# Fitting a nanobody to a histidine phosphotransferase

A site that mixes oily side chains with acidic and basic ones poses a chemical problem: covering nonpolar surface is favorable, but stripping water from a charge is costly unless a partner replaces it. Here a nanobody faces such a site on a histidine phosphotransferase from Desulfuromonadia. All structures and changes in binding below come from computation, not measurement.

Target sequence: MDQTKQKRHTVSIDPELMDIVPTFLEYRWQDVASLQDALAHEDPCLIRKIAHNLRGAGKSFGFGAVTGIGMRLERAALTGNWSRISKFIDLLIEYLERVQPVSGR

Starting binder: ELQLVESGGGLVQAGGSLTVSCAASGRTSSIYLMGWSRQAPGKERELVAVITSAGVKYYADTVKGRFTISRDNAKNTLYLQMNSLKPEDTAMYYCAARGSSGDWRAYWGQGTQVTVSG

Structure prediction before any mutation:
């Protein structure tokens, strides 16, 4: 049972976009770094901006989990809940570490 | 309804430069990605570059550092600046746009031919 905690997060991606998925994911790691810096400076406006961009990026490429984490980050920033912001950044990190894009169709 | 018209293709010598354009008209409000794909004779269509509605750009490895995608929102026009052209860049270049619908793949233009000689 403990081995199942390491399972991958499979996501089906438009075959025509697969070649740029590594670059897309690299940009999401840059977003993680930007979020961590914004959290350290307690800058909720910047967190909301980055979260909004995460929502758009997830929707554009079909990464539903990225969209959902972005929505949660945006809401947490609106309420000034730094603990939830930190939690959702950790969820993004865990997702990006385990995501396995596969060609759809 | 969305229409895409490519232009600017032509014959160019290796090492040269060329810009292709794509004019978009009609329904554009649900577009999340625009981009360029290409198809050479006997090969599968391959993605070249995409740009998001927020202006974030993505490139295929084969064109990074040589090609630049851009968009003029005022003119609803997408561009691909191609520098340091090689014979293997010879292809029909297609403009594409993707909406938000789940089964929606892409709107395609008719294409513009780019031929690199030498």

Numbering runs sequentially along each chain rather than by an antibody scheme. Every swap is made in the binder, on the best design so far, called the baseline. CDR1, CDR2 and CDR3 are the binder's variable loops.

## Design 1

Y58 in CDR2 lies against target I20, T23, F24, Y27 and F61. How does Y to E at position 58 alter the interaction?

Prediction: It is greatly diminished, and no reliable binding pose emerges. Glutamate probably fails because it replaces a broad ring with a charge on a mostly nonpolar patch.

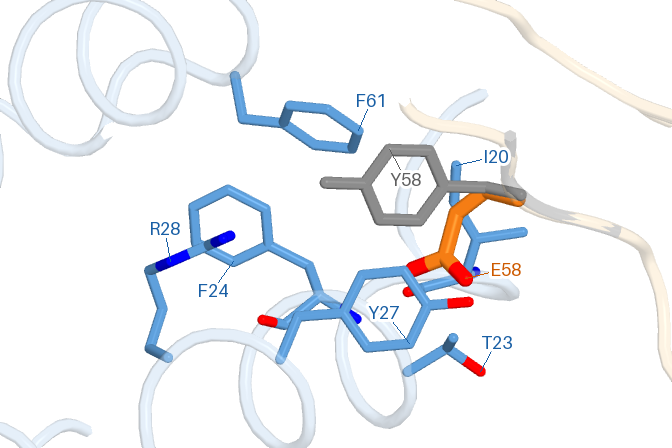
Y to E at position 58, overlaid on the baseline pose, with the old side chain gray, the new one orange, and target I20, T23, F24, Y27, R28 and F61 blue. Each close-up shows one of several predicted models, with close polar atoms joined by dashes; some don't hold up in repeat predictions, and the text doesn't count them.

## Design 2

Y32 in CDR1 touches target K59 and S60 and hydrogen-bonds to K59. Does Y to H at position 32 improve binding?

Prediction: No, it is a regression, and the binder's placement becomes uncertain. The smaller, more polar ring may cover the lysine's hydrocarbon stem less well.

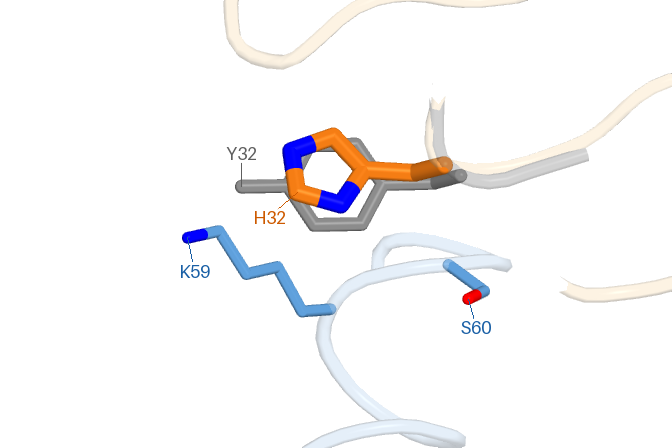
Y to H at position 32, beside target K59 and S60.

## Design 3

L33 in CDR1 nestles against target L17, S60 and F61. What would you expect L to E at position 33 to do to binding strength?

Prediction: Probably weaken it greatly. No dependable complex forms, plausibly because a carboxylate loses its water beside two oily side chains.

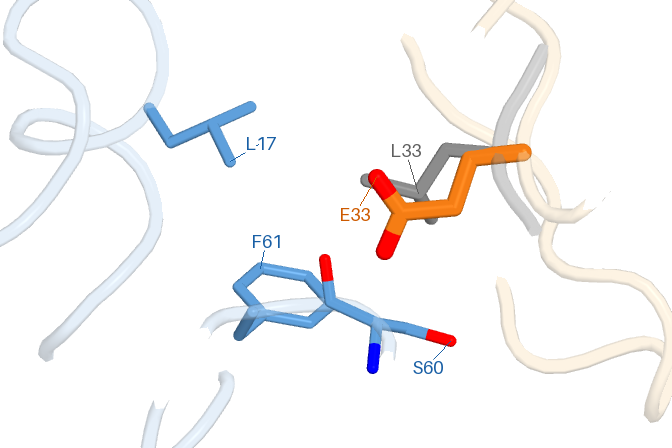
L to E at position 33, overlaid on the baseline pose near target L17, S60 and F61.

## Design 4

Binder L33 and Y58 both meet target F61 and its nonpolar neighbors. Is the binder worse than the baseline after L to I at position 33 and Y to S at position 58?

Prediction: Yes, it binds far worse, with no settled pose. Serine gives up the ring's surface and isoleucine branches closer to the backbone, so either could be responsible.

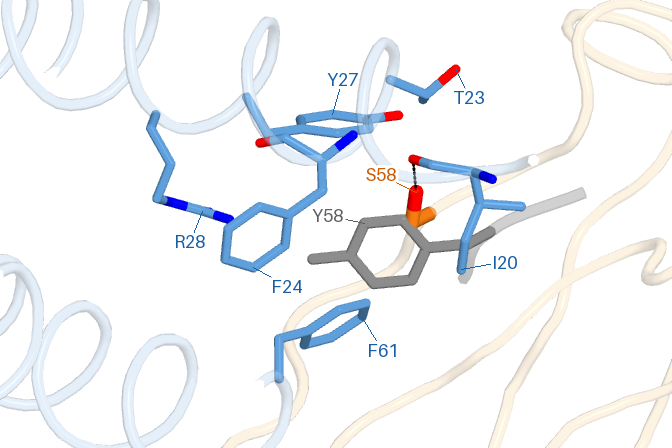
Y to S at position 58, facing target I20, T23, F24, Y27, R28 and F61.

## Design 5

R98 in CDR3 forms salt bridges with target D14 and E16, while binder L33 touches target L17, S60 and F61. Would you regret ordering L to S at position 33 with R to Q at position 98?

Prediction: Probably, since binding gets much worse and no clear pose remains. Lost nonpolar bulk and lost charge could both contribute.

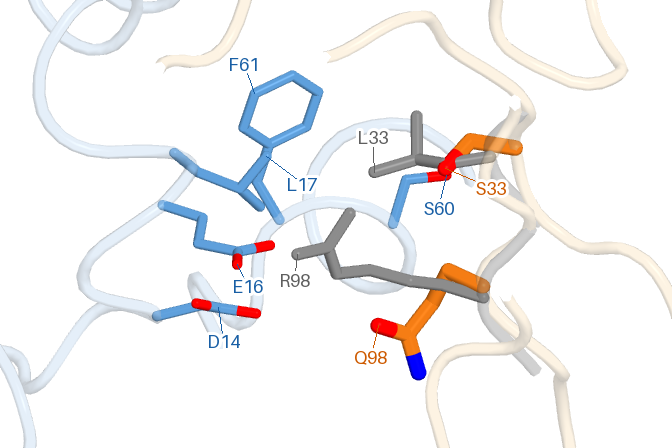
L to S at position 33 and R to Q at position 98, overlaid on the baseline pose near target D14, E16, L17, S60 and F61.

## Design 6

W104 in CDR3 has no lasting contact with the target. What is the effect of W to K at position 104 on binding?

Prediction: Positive. This design becomes the baseline. The lysine makes no lasting contact either, but binder framework residue R45 gains a salt bridge to target E16. The benefit seems indirect, perhaps through a change in how CDR3 sits.

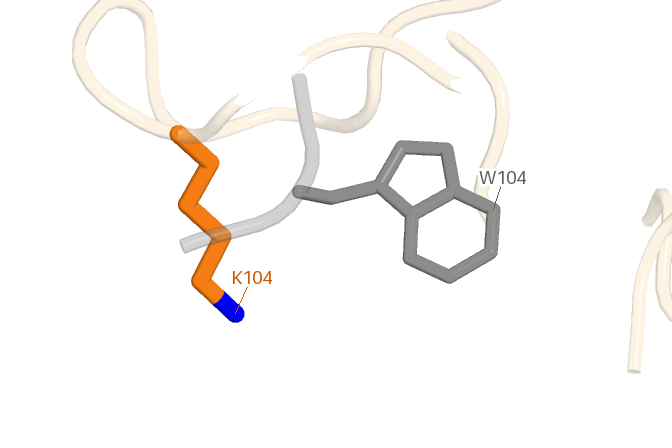
W to K at position 104, with no target residue near enough to show.

## Design 7

V50 in CDR2 grazes target L17, I20 and F61, and S100 in CDR3 grazes target K59. How do V to L at position 50 and S to Y at position 100 alter the interaction?

Prediction: It is sharply diminished, leaving no trustworthy pose. Both side chains grow, so either may crowd the interface.

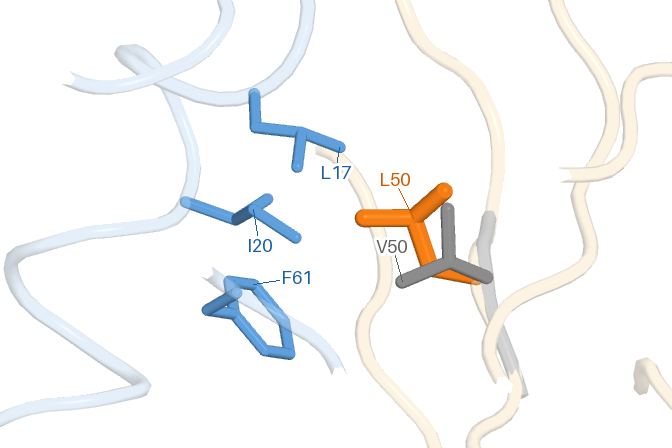
V to L at position 50, overlaid on the baseline pose near target L17, I20 and F61.

## Design 8

K57 in CDR2 just brushes target Y27, and D103 in CDR3 has no consistent target partner. Do K to I at position 57 and D to N at position 103 improve binding?

Prediction: No, they set it back. The isoleucine still brushes Y27 and the asparagine finds no partner, so the contacts do not explain the loss.

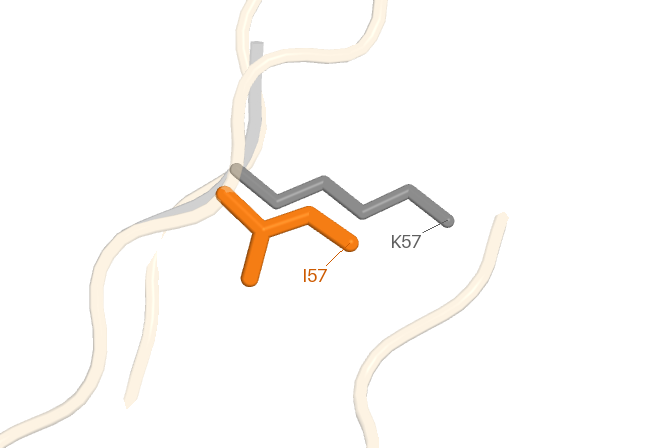
K to I at position 57, with no target residue close enough to draw.

## Design 9

In CDR2, V50 lightly touches target L17, I20 and F61, and Y59 skims target I20. What would you expect from V to L at position 50 with Y to F at position 59?

Prediction: Probably much weaker binding, without a credible pose. Leucine at 50 also appears in design 7, which suggests limited room there, though neither design isolates it.

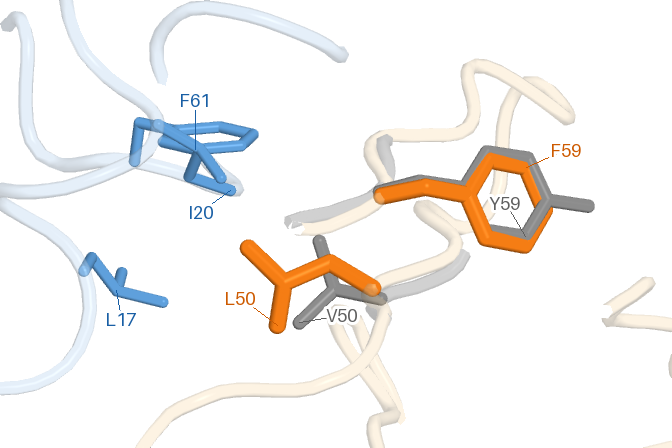
V to L at position 50 and Y to F at position 59, overlaid on the baseline pose near target L17, I20 and F61.

## Design 10

Binder R98 pairs with target D14 and E16 and rests on L17, while binder S100 only just reaches target K59. Is the binder worse after R to K at position 98 and S to R at position 100?

Prediction: Yes, far worse, and its placement is unresolved. Lysine may not reproduce arginine's contacts, or the new arginine may repel target K59.

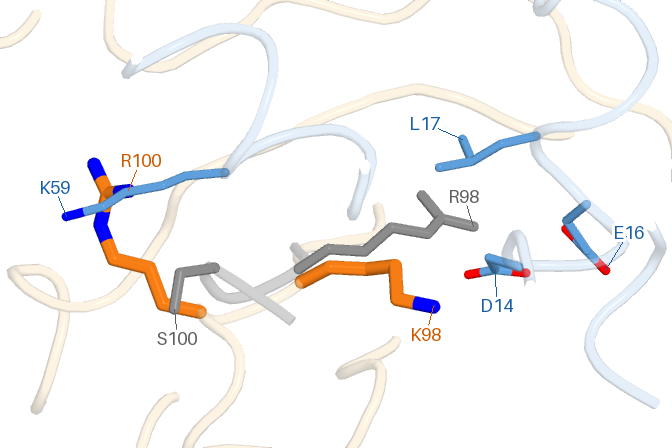
R to K at position 98 and S to R at position 100, overlaid on the baseline pose near target D14, E16, L17 and K59.

## Design 11

The baseline retains R98 against target D14, E16 and L17. Would you regret ordering R to K at position 98 alone?

Prediction: Probably, as binding gets far worse and no firm pose is found. Positive charge is apparently not enough. Arginine's longer reach and flat tip, rich in hydrogen-bond donors, likely matter.

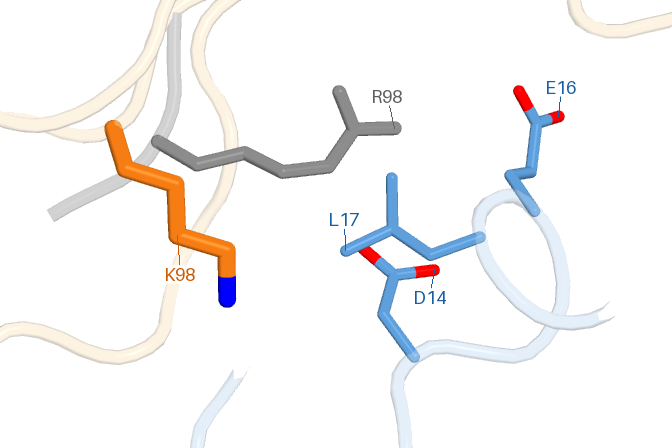
R to K at position 98, overlaid on the baseline pose near target D14, E16 and L17.

## Design 12

Unlike the salt-bridging R98, G102 in CDR3 makes no regular target contact. What is the effect of R to K at position 98 with G to S at position 102?

Prediction: Negative, and strongly so. The pose is again uncertain. The lysine could account for this by itself, and serine offers no rescue.

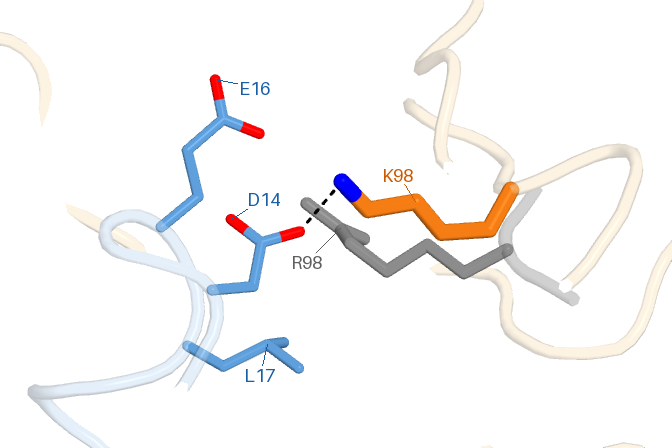
R to K at position 98, beside target D14, E16 and L17.

## Design 13

Binder Y58 covers target I20, T23, F24, Y27 and F61. How does Y to K at position 58 alter the interaction?

Prediction: It is severely diminished, with no convincing pose. Since glutamate also fares badly, this patch seems to favor a broad ring over either charge.

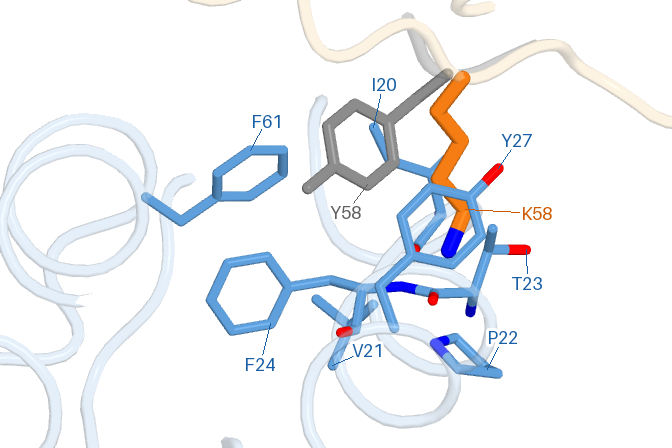
Y to K at position 58, overlaid on the baseline pose near target residues including I20, T23, F24, Y27 and F61.

## Design 14

In this baseline, binder L33 sits against target L17 and F61. Does L to I at position 33 alone improve binding?

Prediction: No, it is a large regression, and the binder cannot be placed reliably. The two residues match in size and oiliness, so shape is the likely cause. This swap could by itself explain design 4.

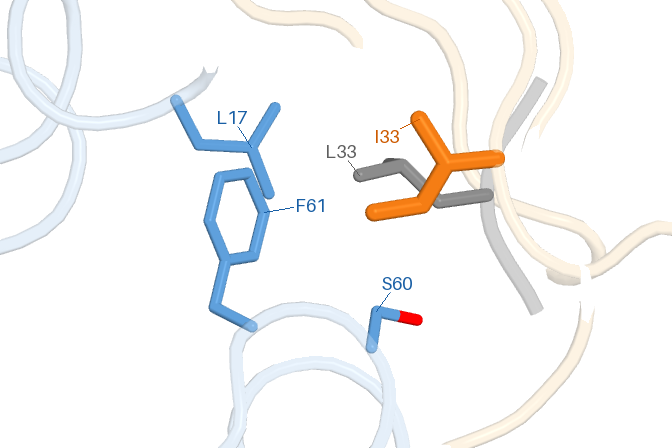
L to I at position 33, beside target L17, S60 and F61.

## Design 15

V56 in CDR2 leans on target Y27. What would you expect V to M at position 56 to do to binding?

Prediction: Probably weaken it. Methionine keeps the Y27 contact and binder T52 now meets target S60, but binder Y58 loses target T23. The longer side chain may nudge CDR2 out of place.

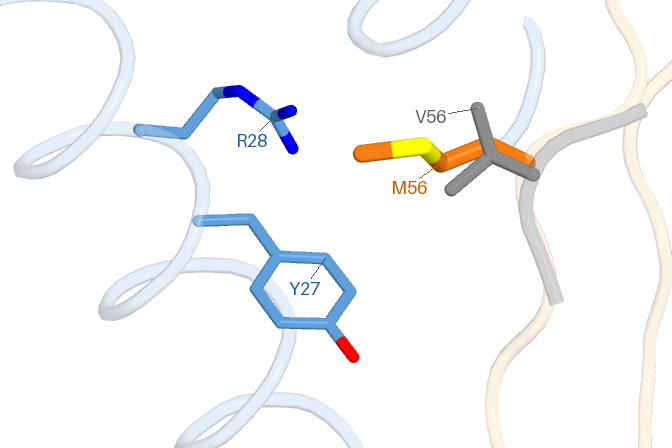
V to M at position 56, beside target Y27 and R28.

## Design 16

Binder K104 and R105 in CDR3 have no persistent target contacts. Is the binder worse after K to Y at position 104 and R to F at position 105?

Prediction: No, it binds far better and becomes the baseline. Binder Y104 lies against target D14, P15, G104 and R105. Binder F105 covers target E16 and L17 and makes a backbone hydrogen bond to D14.

Elsewhere, binder T52 gains contact with target S60, and binder R98 trades both salt bridges for hydrogen bonds to the backbone of target K59 and S60. The two rings probably turn an idle stretch of loop into interface, though neither can take sole credit.

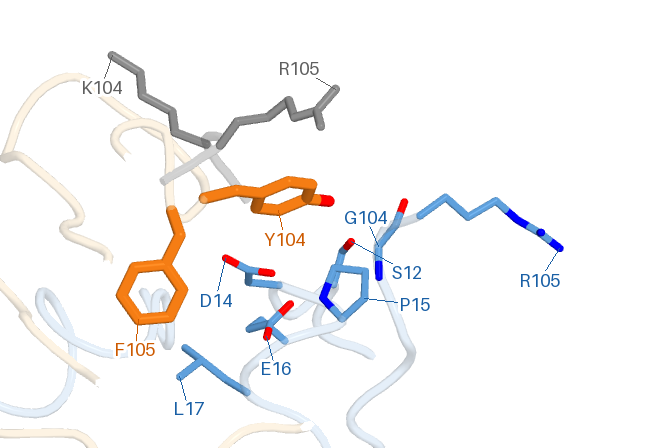
K to Y at position 104 and R to F at position 105, with target S12, D14, P15, E16, L17, G104 and R105.

## Design 17

Binder Y32 now rests on target K59, with a backbone hydrogen bond to S60. Binder Y104 touches target D14, P15, G104 and R105. Would you regret ordering Y to L at position 32 with Y to K at position 104?

Prediction: Not really, since binding is about unchanged, and the baseline stays. Leucine keeps both contacts at 32, while lysine touches target D14 and hydrogen-bonds to the backbone of target R105. Neither ring seems essential, although the swaps could offset each other.

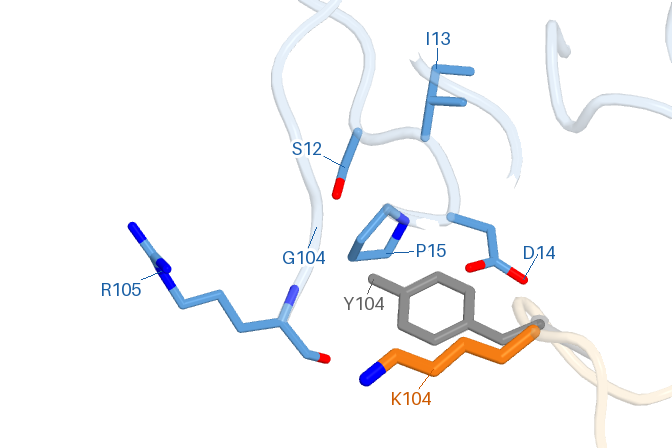
Y to K at position 104, with target S12, I13, D14, P15, G104 and R105.

## Design 18

Binder L33 now contacts target L17 and S60. What is the effect of L to W at position 33?

Prediction: Negative, by a wide margin. Tryptophan keeps both contacts and adds target F61. Binder V50 meets target I20, and binder L47 and Y59 gain backbone hydrogen bonds to target D19 and T23, respectively. However, binder Y32 loses target K59 and S60, and binder S37 loses its hydrogen bond to target E16. The bulky ring probably levers the binder into a poorer position.

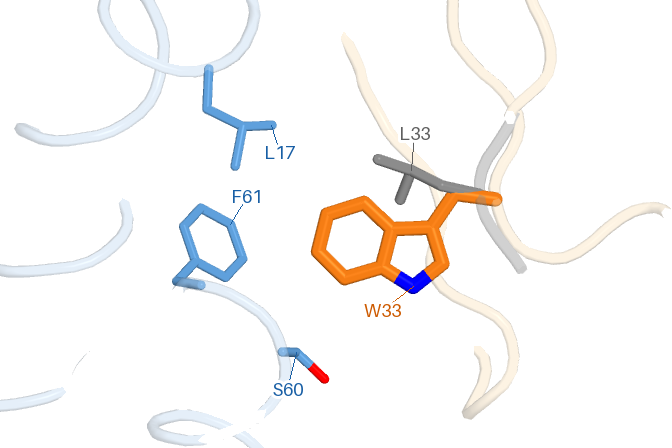
L to W at position 33, with the baseline binder overlaid on the new pose near target L17, S60 and F61.

## What this target wants from a binder

Design 16 is the best overall, with far better predicted binding than the start. Its net swaps are W to Y at position 104 and R to F at position 105.

Final binder: ELQLVESGGGLVQAGGSLTVSCAASGRTSSIYLMGWSRQAPGKERELVAVITSAGVKYYADTVKGRFTISRDNAKNTLYLQMNSLKPEDTAMYYCAARGSSGDYFAYWGQGTQVTVSG

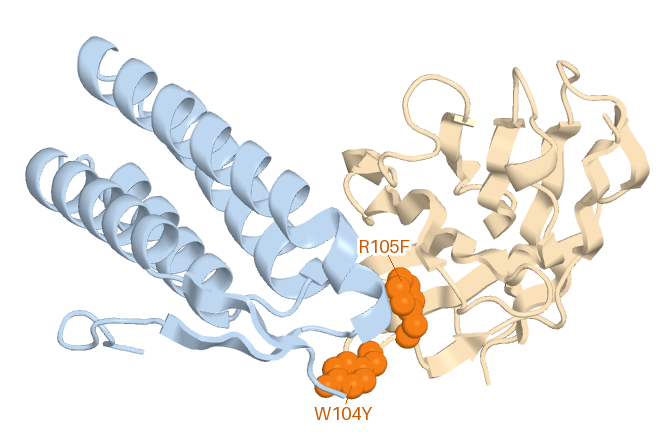
The final complex, with the target pale blue, the binder pale orange, and side chains that differ from the start as orange spheres.

The predictions favor a closely fitted nonpolar center: an aromatic ring at binder position 58 over target I20, F24, Y27 and F61, and leucine at 33 against target L17. Binder L47 and a compact V56 extend this cover. At 32, tyrosine or apparently leucine suits target K59 better than histidine does.

They also favor arginine at 98, whose final partners are the backbone of target K59 and S60. Binder S37, R45 and W108 surround target E16. Tyrosine at 104 with phenylalanine at 105 extends the interface over target D14 through L17, and 104 appears to accept lysine too.

The predictions argue against charge at 58, against charge, altered branching or extra bulk at 33, and against methionine at 56 or lysine at 98. Enlarging position 50 is also suspect, though it is tested only alongside other swaps.